Side-chain swaps in an antibody against a phage SPOR domain-containing protein

The starting design is an antibody Fv modelled against the SPOR domain-containing protein of Arthrobacter virus Liebe. Every structure here is a model, and each effect on binding comes from a computed interface score rather than an experiment.

Target: MSRGRAYMKADDDLYRVVVSNPGGGSLILGPYASLGAARAQATRHGGYGYDVEVQVASPSWRPVPAPDPK

Starting design: VH: QVQLVQSGAEVRKPGASVTVSCKTSGYTITDYHMVWVRQAPGQGLEWMGVIKNKYGKTYFAQKFKGRVTLTRDTSTSTVFMELSSLRSDDTAIYYCARGHVIIITPDGAEYEGFWGQGTLVTVSS VL: DIVMTQSPLSLPVTPGEAASISCRSSQSVLFPDFMDMLDWYLQKPGQSPQLLIYLASNRFTGVPHRFSGSGSGTEFTLKISRVEAEDVGVYYCMQSLYYITFGQGTKVEIK

Predicted starting complex, target first:
């Protein structure tokens, strides 16, 4: 069964979850297309007394220059 | 690009204290944690503790609580580990390591981690 | 504390042979989303530790495919399909679910 990608509108905010364990490691989960999805993941990963933070990015899409022809 | 450069070897007598510094470059120190690990001669790796550099919160392995202090100086991008009441069995190589980051995306996983070169601390009469 | 127990502690091998190292944790290191918080490091003589495998089975960038990790929960295995001379050193498992603890290390050497 194939997994489809979530649809995103151009310039929609992106969300991610940062999980920090007390030993010094971190997990970064995402990105997610909605705050609700990110908050669900934050809740799911917060049950161990870890520091959990939801972060937001507001992208601005620009073209990448084509590689120079050889 | 990311570099962790530790201070040089130290010799101390039992009962003294030692401070090992870890100078960072190539990233913003407050964005990452700093972990300290030691290794006695011929022995395995031992986690000592962590400083979470954003606000300075610390956690320690139980055996080191009360003897180890971790601090940072964001203006010089340097983390310090002080071990007090030294004993001969504290002779070891001490490593700083930037707290590892595992990045989980729908397309897979990535890992980021960096270690200092190690600092030998010798405790002898 | 989560205690990590490795076996064997010493593993002499002939080049070209397979090697297998086991790591057992005193508690499950399984984190939500089926992530086992278990990494493998190699420390070559005179060097800082280097990562081989993270999250039980993910090979770190540049690590040869002869290294593979498997297992879940409390029991984990690192395999080297064909040991080479450059693989000599001490292998550590490390859990990062609750604080950080290392196994005792497995010294791999050429016999």
């Amino acid at each position: 069964m194939s997994r489809g990608r979530a649809y995103m509108k151009a310039d929609d905010d992106l969300y991610r979850v940062v999980v920090s364990n007390p030993g010094g490691g971190s997990l970064i989960l995402g990105p997610y297309a909605s705050l609700g999805a990110a908050r669900a993941q934050a809740t799911r990963h917060g049950g161990y007394g870890y520091d959990v933070e939801v972060q937001v990015a507001s992208p601005s899409w620009r073209p990448v220059p084509a590689p120079d022809p050889k | 690009q990311v570099q962790l450069v530790q201070s040089g070897a130290e010799v101390r007598k039992p009962g003294a204290s030692v401070t090992v510094s870890c100078k960072t470059s190539g990233y913003t120190i407050t964005d990452y944690h700093m972990v300290w690990v030691r290794q006695a001669p011929g022995q395995g790796l031992e986690w000592m503790g962590v400083i979470k550099n954003k606000y300075g919160k610390t956690y320690f392995a139980q055996k080191f609580k009360g003897r180890v202090t971790l601090t940072r100086d964001t203006s010089t991008s340097t983390v310090f580990m002080e071990l007090s009441s030294l004993r001969s069995d504290d002779t070891a190589i001490y490593y700083c390591a930037r707290g590892h980051v595992i990045i989980i995306t729908p397309d897979g996983a990535e890992y980021e981690g960096f270690w200092g070169q190690g600092t030998l601390v010798t405790v002898s009469s | 504390d989560i205690v990590m127990t490795q076996s064997p502690l010493s593993l002499p091998v002939t080049p070209g042979e397979a090697a297998s190292i086991s790591c057992r944790s005193s508690q499950s290191v399984l984190f939500p989303d089926f992530m086992d918080m278990l990494d493998w490091y190699l420390q070559k003589p005179g060097q800082s530790p280097q990562l081989l495998i993270y999250l039980a089975s993910n090979r770190f960038t540049g690590v040869p495919h002869r290294f593979s990790g498997s297992g879940s929960g409390t029991e984990f295995t690192l395999k080297i399909s064909r040991v080479e001379a450059e693989d000599v050193g001490v292998y550590y498992c490390m859990q990062s679910l609750y604080y950080i603890t290392f196994g005792q290390g497995t010294k791999v050497e050429i016999k």

Numbering runs sequentially along each chain, not by an antibody scheme. Heavy CDR-H3 lies along a target strand, with heavy H100, I102 and I104 making backbone hydrogen bonds to target S26, I28 and G30. The target's P22-G23-G24 turn nestles among heavy H33, V35, W47, V50 and Y59 and light Y98, Y99 and I100. Light CDR-L1 covers target L27, R44, H45 and Y50. Each round is compared with the template, the best design so far.

Round 1 pairs heavy E110S with light P32L. Heavy E110, in CDR-H3, has no steady target contact, while light P32, in CDR-L1, rests on target H45. Predicted affinity is essentially unchanged, and the template stays. The serine makes no steady contact either, and the leucine still meets H45. Heavy K54 gains a salt bridge to target E53, while light D33 loses its packing and salt bridge with target R44 and light F31 leaves target V19. These changes may offset each other.

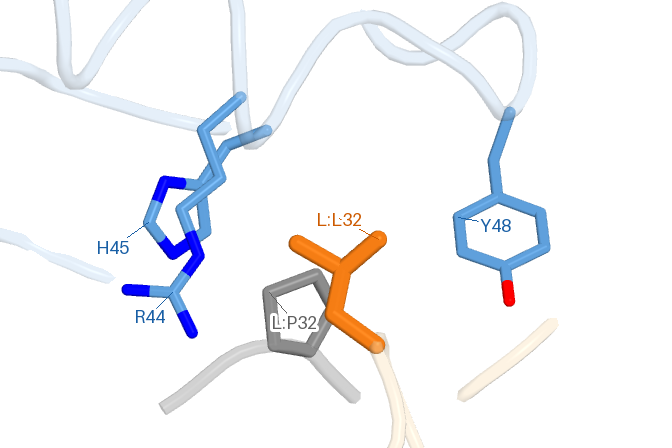
Light P32L near target R44, H45 and Y48, with the old side chain gray, the new one orange and target residues blue. The close-ups each come from a single predicted structure, whose polar contacts are dashed; the text goes by what most predictions agree on, which may be fewer bonds.

Round 2 tries heavy I104F. This CDR-H3 isoleucine packs against target L29 and pairs its backbone with I28 and G30. The variant underperforms in silico and has no reliable pose, so there are no new contacts to read. A rigid ring may fit poorly where a branched, strand-favoring side chain sat.

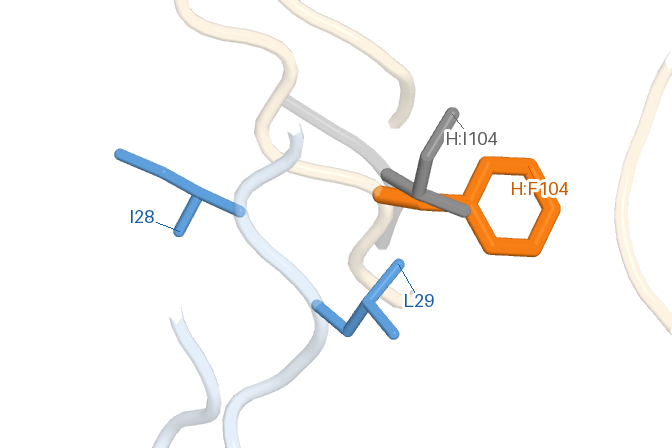
Heavy I104F, laid onto the earlier design's pose, beside target I28 and L29.

In round 3, light F34G removes a CDR-L1 ring that has no steady contact with the target. Predicted affinity rises, and the variant becomes the template. The glycine stays clear of the target too, and light F31 and D33 lose packing on target V19 and R44, respectively. The contacts do not explain the gain, though glycine may let the loop settle more comfortably.

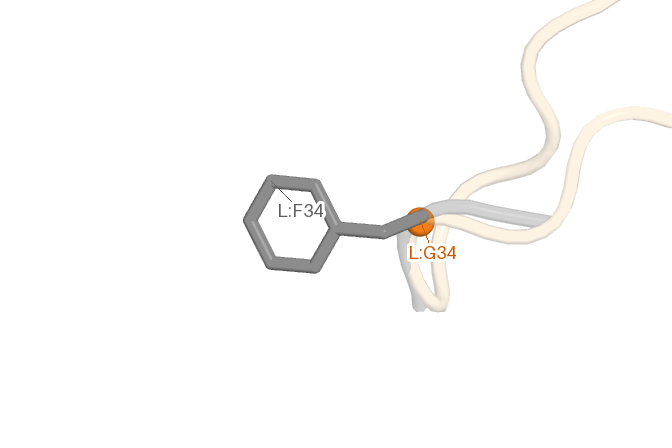
Light F34G, with no target residue close enough to draw.

Round 4 combines heavy K52F and light L30M. Heavy K52, in CDR-H2, hydrogen-bonds to the backbone of target N21 and forms a salt bridge with D51. Light L30, in CDR-L1, has no lasting contact. The pair is superior by the score, and both swaps are carried forward. Heavy F52 gives up the polar links and packs on target S20, light M30 grazes target Y48, and light Y99 gains a backbone hydrogen bond to target N21. A ring may be cheaper to bury here than a charge, but neither swap is tested alone.

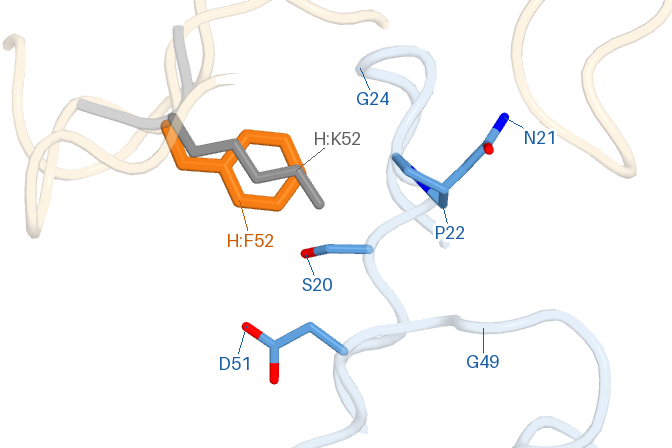
Heavy K52F among target S20, N21, P22, G24, G49 and D51.

Round 5 makes light Y98G in CDR-L3, where the tyrosine now lies against target Y48. The result is a predicted loss. Glycine only brushes target N21 and G23, and light F31 and L97 also come away from Y48. Around target L27, light M37 gains a contact and heavy I104 loses one. The tyrosine probably helps hold together a cluster of side chains around Y48.

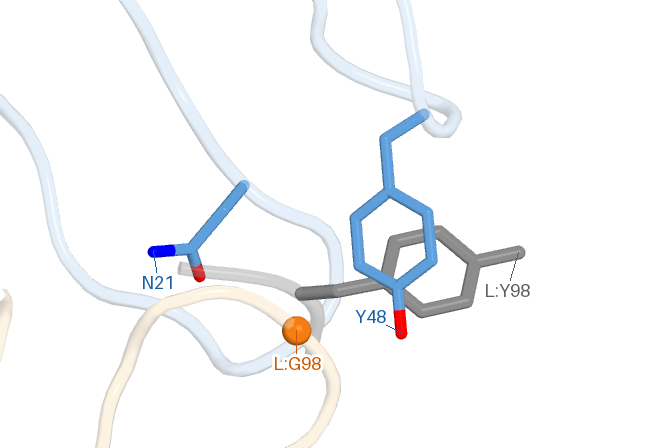
Light Y98G with target N21 and Y48.

Round 6 turns to light D33Y, replacing a CDR-L1 aspartate that hydrogen-bonds to target H45. Predicted affinity falls sharply, and the model cannot place the complex with confidence. A small acid plausibly suits the neighborhood of target R44 and H45 better than a large neutral ring.

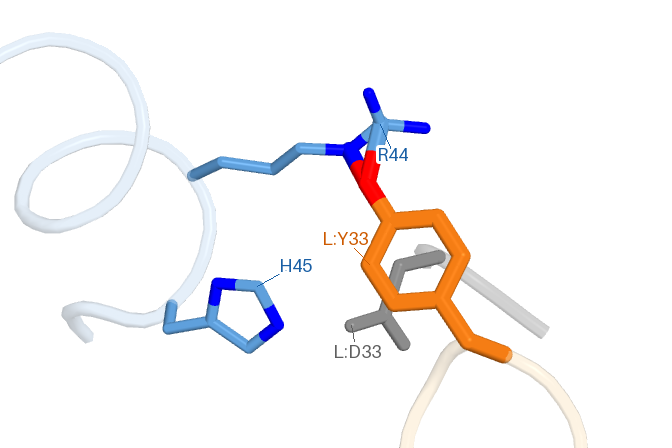
Light D33Y beside target R44 and H45.

The swap in round 7 is light L97S. This CDR-L3 leucine packs on target Y48, and its backbone hydrogen-bonds to Y50. The variant is predicted to bind much more weakly, with no dependable pose. Serine could in principle keep the backbone bond, so the likelier cost is the loss of nonpolar cover for Y48.

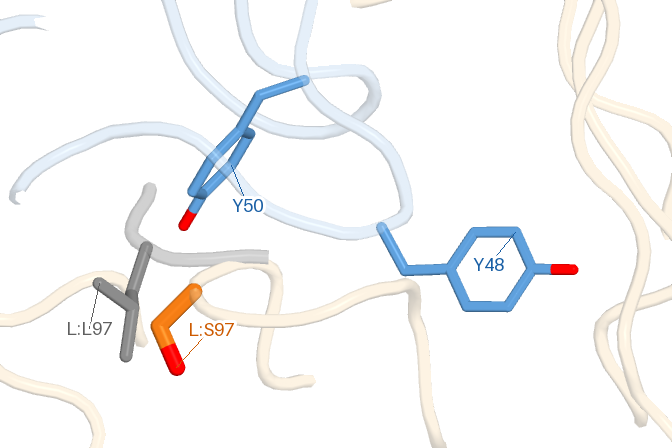
Light L97S with target Y48 and Y50.

Round 8 lengthens a CDR-H3 side chain with heavy V101L. The valine sits against target I28. The variant is inferior by the score, although leucine reaches both S26 and I28. Elsewhere, light F31 loses contact with target Y48. Valine's stronger preference for strand geometry may matter more than the extra reach.

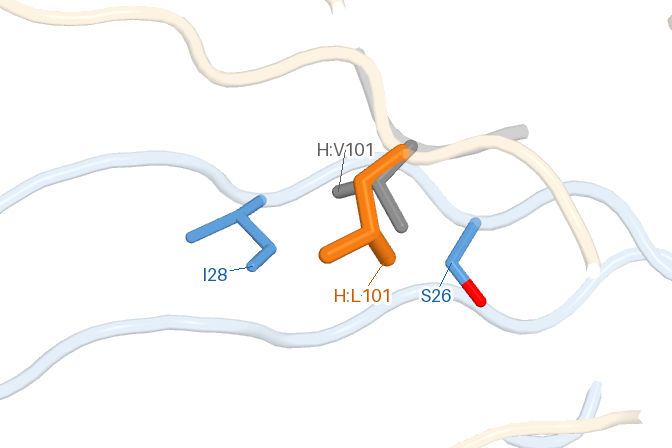
Heavy V101L next to target S26 and I28.

Round 9 tests heavy I102F. The isoleucine is central to the strand pairing, with backbone bonds to target S26 and I28 and its side chain on L27. A large predicted loss follows, and no convincing pose emerges. The ring may crowd L27 and disturb the backbone pairing around it.

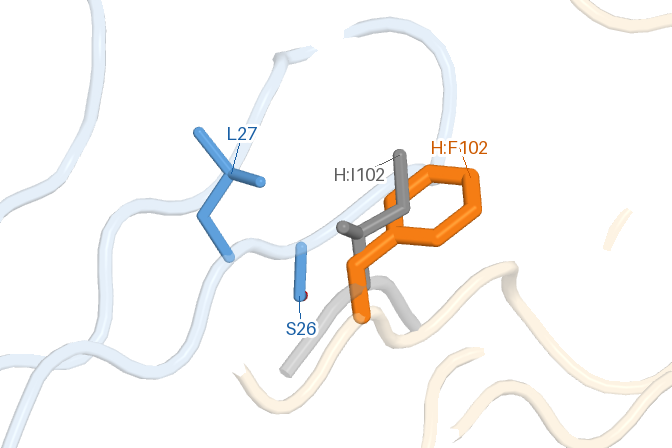
Heavy I102F beside target S26 and L27.

Round 10 joins heavy P106S and light I100V. The CDR-H3 proline just skims target G30, and the CDR-L3 isoleucine packs on target G23. The pair underperforms badly in silico and yields no trustworthy pose. Serine could loosen CDR-H3, or the shorter valine could leave a gap at G23; this round cannot separate the two.

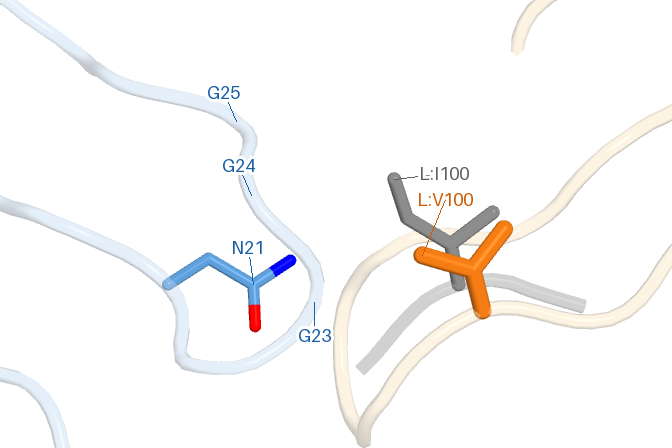
Light I100V, laid onto the earlier design's pose, with target N21, G23, G24 and G25.

Round 11 pairs light I100V with heavy Y59M. The isoleucine contacts target G23, and the CDR-H2 tyrosine lies on neighboring P22. Predicted affinity falls steeply, and the placement is again uncertain. Suspicion falls on the valine shared with round 10, but it is never tested alone, and losing an aromatic face against proline could also be costly.

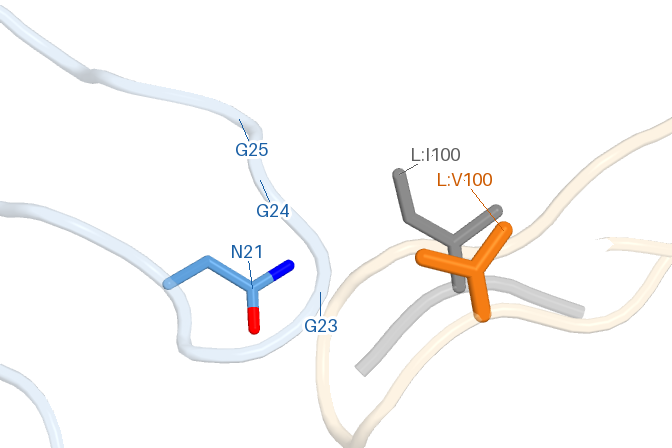
Light I100V, overlaid on the earlier design's pose, near target N21, G23, G24 and G25.

Round 12 introduces heavy I103Y in CDR-H3, where the isoleucine touches target I28. The variant is predicted to bind more tightly and takes over as the template. Tyrosine still packs on I28, while light M37 gains contact with target L27 and heavy I104 loses it. Strand side chains alternate sides, so heavy 103 should point away from heavy 102 and 104. That face may have room for a ring to cover I28 more broadly.

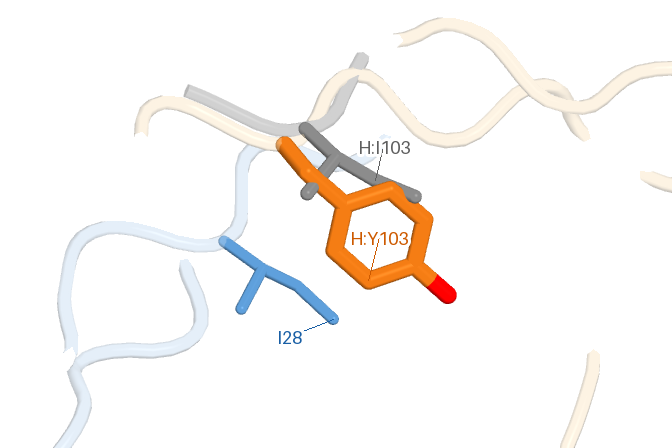
Heavy I103Y against target I28.

In round 13, heavy H33S shortens a CDR-H1 residue that packs on target G24. The variant is far inferior by the score, and its pose is unresolved. Glycine has no side chain to offer, so the binder probably has to supply the bulk, which serine cannot.

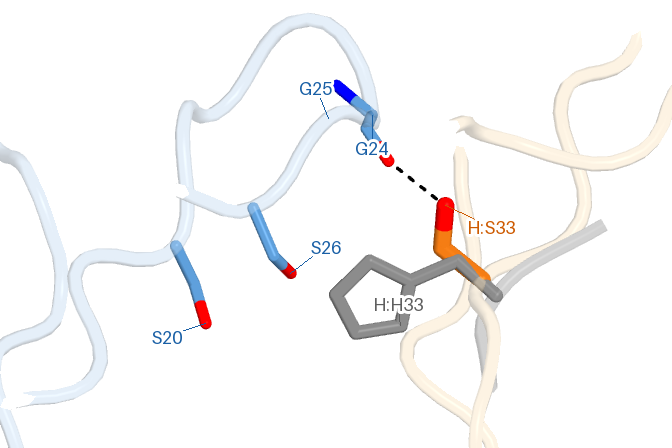
Heavy H33S with target S20, G24, G25 and S26.

Round 14 combines heavy H100D and light F31Y. The CDR-H3 histidine lies on target G25 and pairs its backbone with S26. The CDR-L1 phenylalanine packs among target L27, H45 and Y50. The outcome is a large predicted loss. Light Y31 keeps those contacts and adds a hydrogen bond to the H45 backbone. Heavy D100 retains its backbone bond but no longer covers G25, and heavy F52 loses a contact it had with target P22. The contacts point toward the aspartate, without proving it responsible.

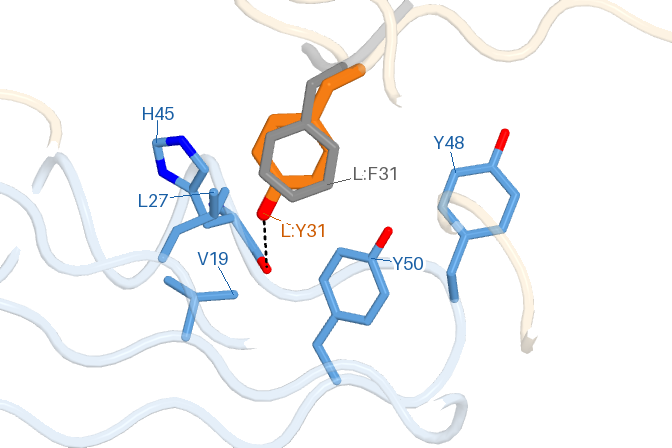
Light F31Y among target V19, L27, H45, Y48 and Y50.

Round 15 takes heavy H100D alone, again replacing the ring over target G25. Predicted affinity falls a long way. The backbone bond to target S26 survives and light D33 gains packing on target H45, but the G25 contact and that of heavy F52 with target P22 disappear. This swap is therefore enough to produce a loss like that of round 14, probably because it trades a flat cover for a charge with no partner.

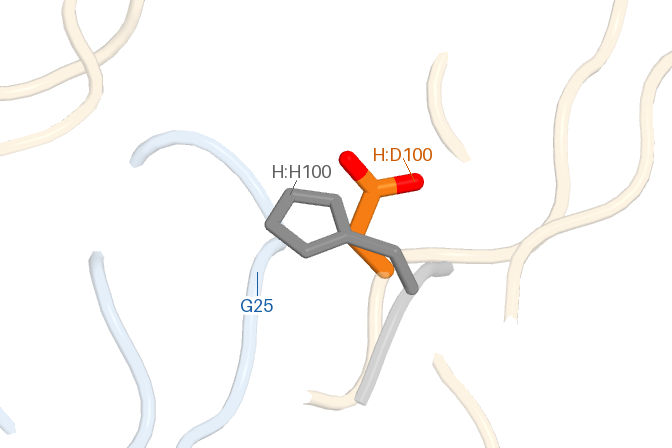
Heavy H100D beside target G25.

Round 16 brings together light F31Y/P32L. The phenylalanine contacts target L27, H45 and Y50, and the proline now only grazes R44. The pair outperforms the template in silico and replaces it. Light Y31 keeps the old contacts, adds target Y48 and hydrogen-bonds to H45, while light L32 packs on R44 and H45. Light D33 trades its H45 hydrogen bond for a salt bridge to R44. Heavy H33 gains a hydrogen bond to target S26, and heavy F52 leaves target P22. Fuller coverage of the R44-H45 patch likely helps, though the credit belongs to the pair, since neither swap is isolated.

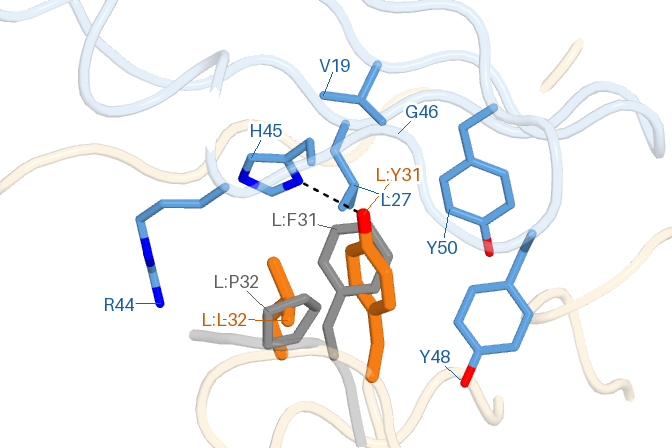
Light F31Y/P32L with target V19, L27, R44, H45, G46, Y48 and Y50.

Round 17 makes heavy H100Y/Y103I. The histidine covers target G25 and bonds to the S26 backbone, and the tyrosine packs on I28. The variant is predicted to bind far more weakly. Both new residues keep those contacts, but heavy I104 loses its backbone bond to target G30 and light Y99 loses its bond to target N21. A larger ring at heavy 100 may shift the strand pairing. However, Y103I also undoes the round 12 gain, so the loss cannot be assigned to H100Y alone.

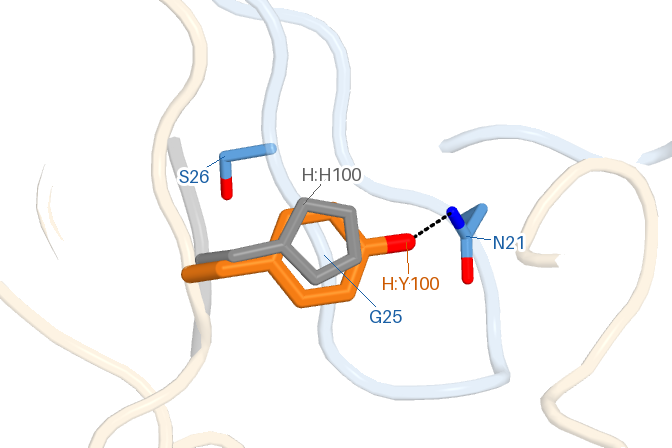
Heavy H100Y near target N21, G25 and S26.

The best design is the round 16 template, carrying heavy K52F/I103Y and light L30M/F31Y/P32L/F34G. It is far superior to the start by the score, and its modelled interface is moderately confident.

Final design: VH: QVQLVQSGAEVRKPGASVTVSCKTSGYTITDYHMVWVRQAPGQGLEWMGVIFNKYGKTYFAQKFKGRVTLTRDTSTSTVFMELSSLRSDDTAIYYCARGHVIYITPDGAEYEGFWGQGTLVTVSS VL: DIVMTQSPLSLPVTPGEAASISCRSSQSVMYLDGMDMLDWYLQKPGQSPQLLIYLASNRFTGVPHRFSGSGSGTEFTLKISRVEAEDVGVYYCMQSLYYITFGQGTKVEIK

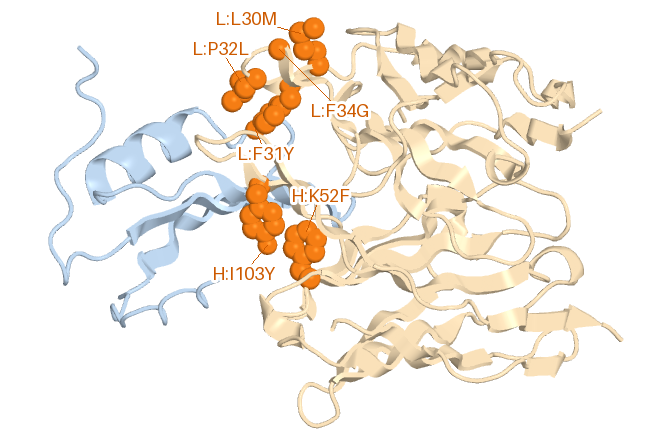
The whole final complex, with the target pale blue, the binder pale orange and side chains that differ from the start as orange spheres.

Against this target, the predictions favor an intact backbone pairing between CDR-H3 and target S26 to G30. That strand does best with histidine at heavy 100, branched aliphatic residues at heavy 101, 102 and 104, and tyrosine at heavy 103. The target's glycine-rich turn appears to need close cover from heavy H33 and probably heavy Y59 and light I100, with heavy F52 accommodated nearby. Target Y48 favors the bulk of light L97 and Y98. The patch around target R44 and H45 suits light Y31 and L32 together, beside acidic D33, and glycine is preferred to phenylalanine at light 34. The predictions argue against phenylalanine at heavy 102 or 104, leucine at heavy 101, an acid at heavy 100, a large ring at light 33, and trimming the side chains that cover target G24 and Y48.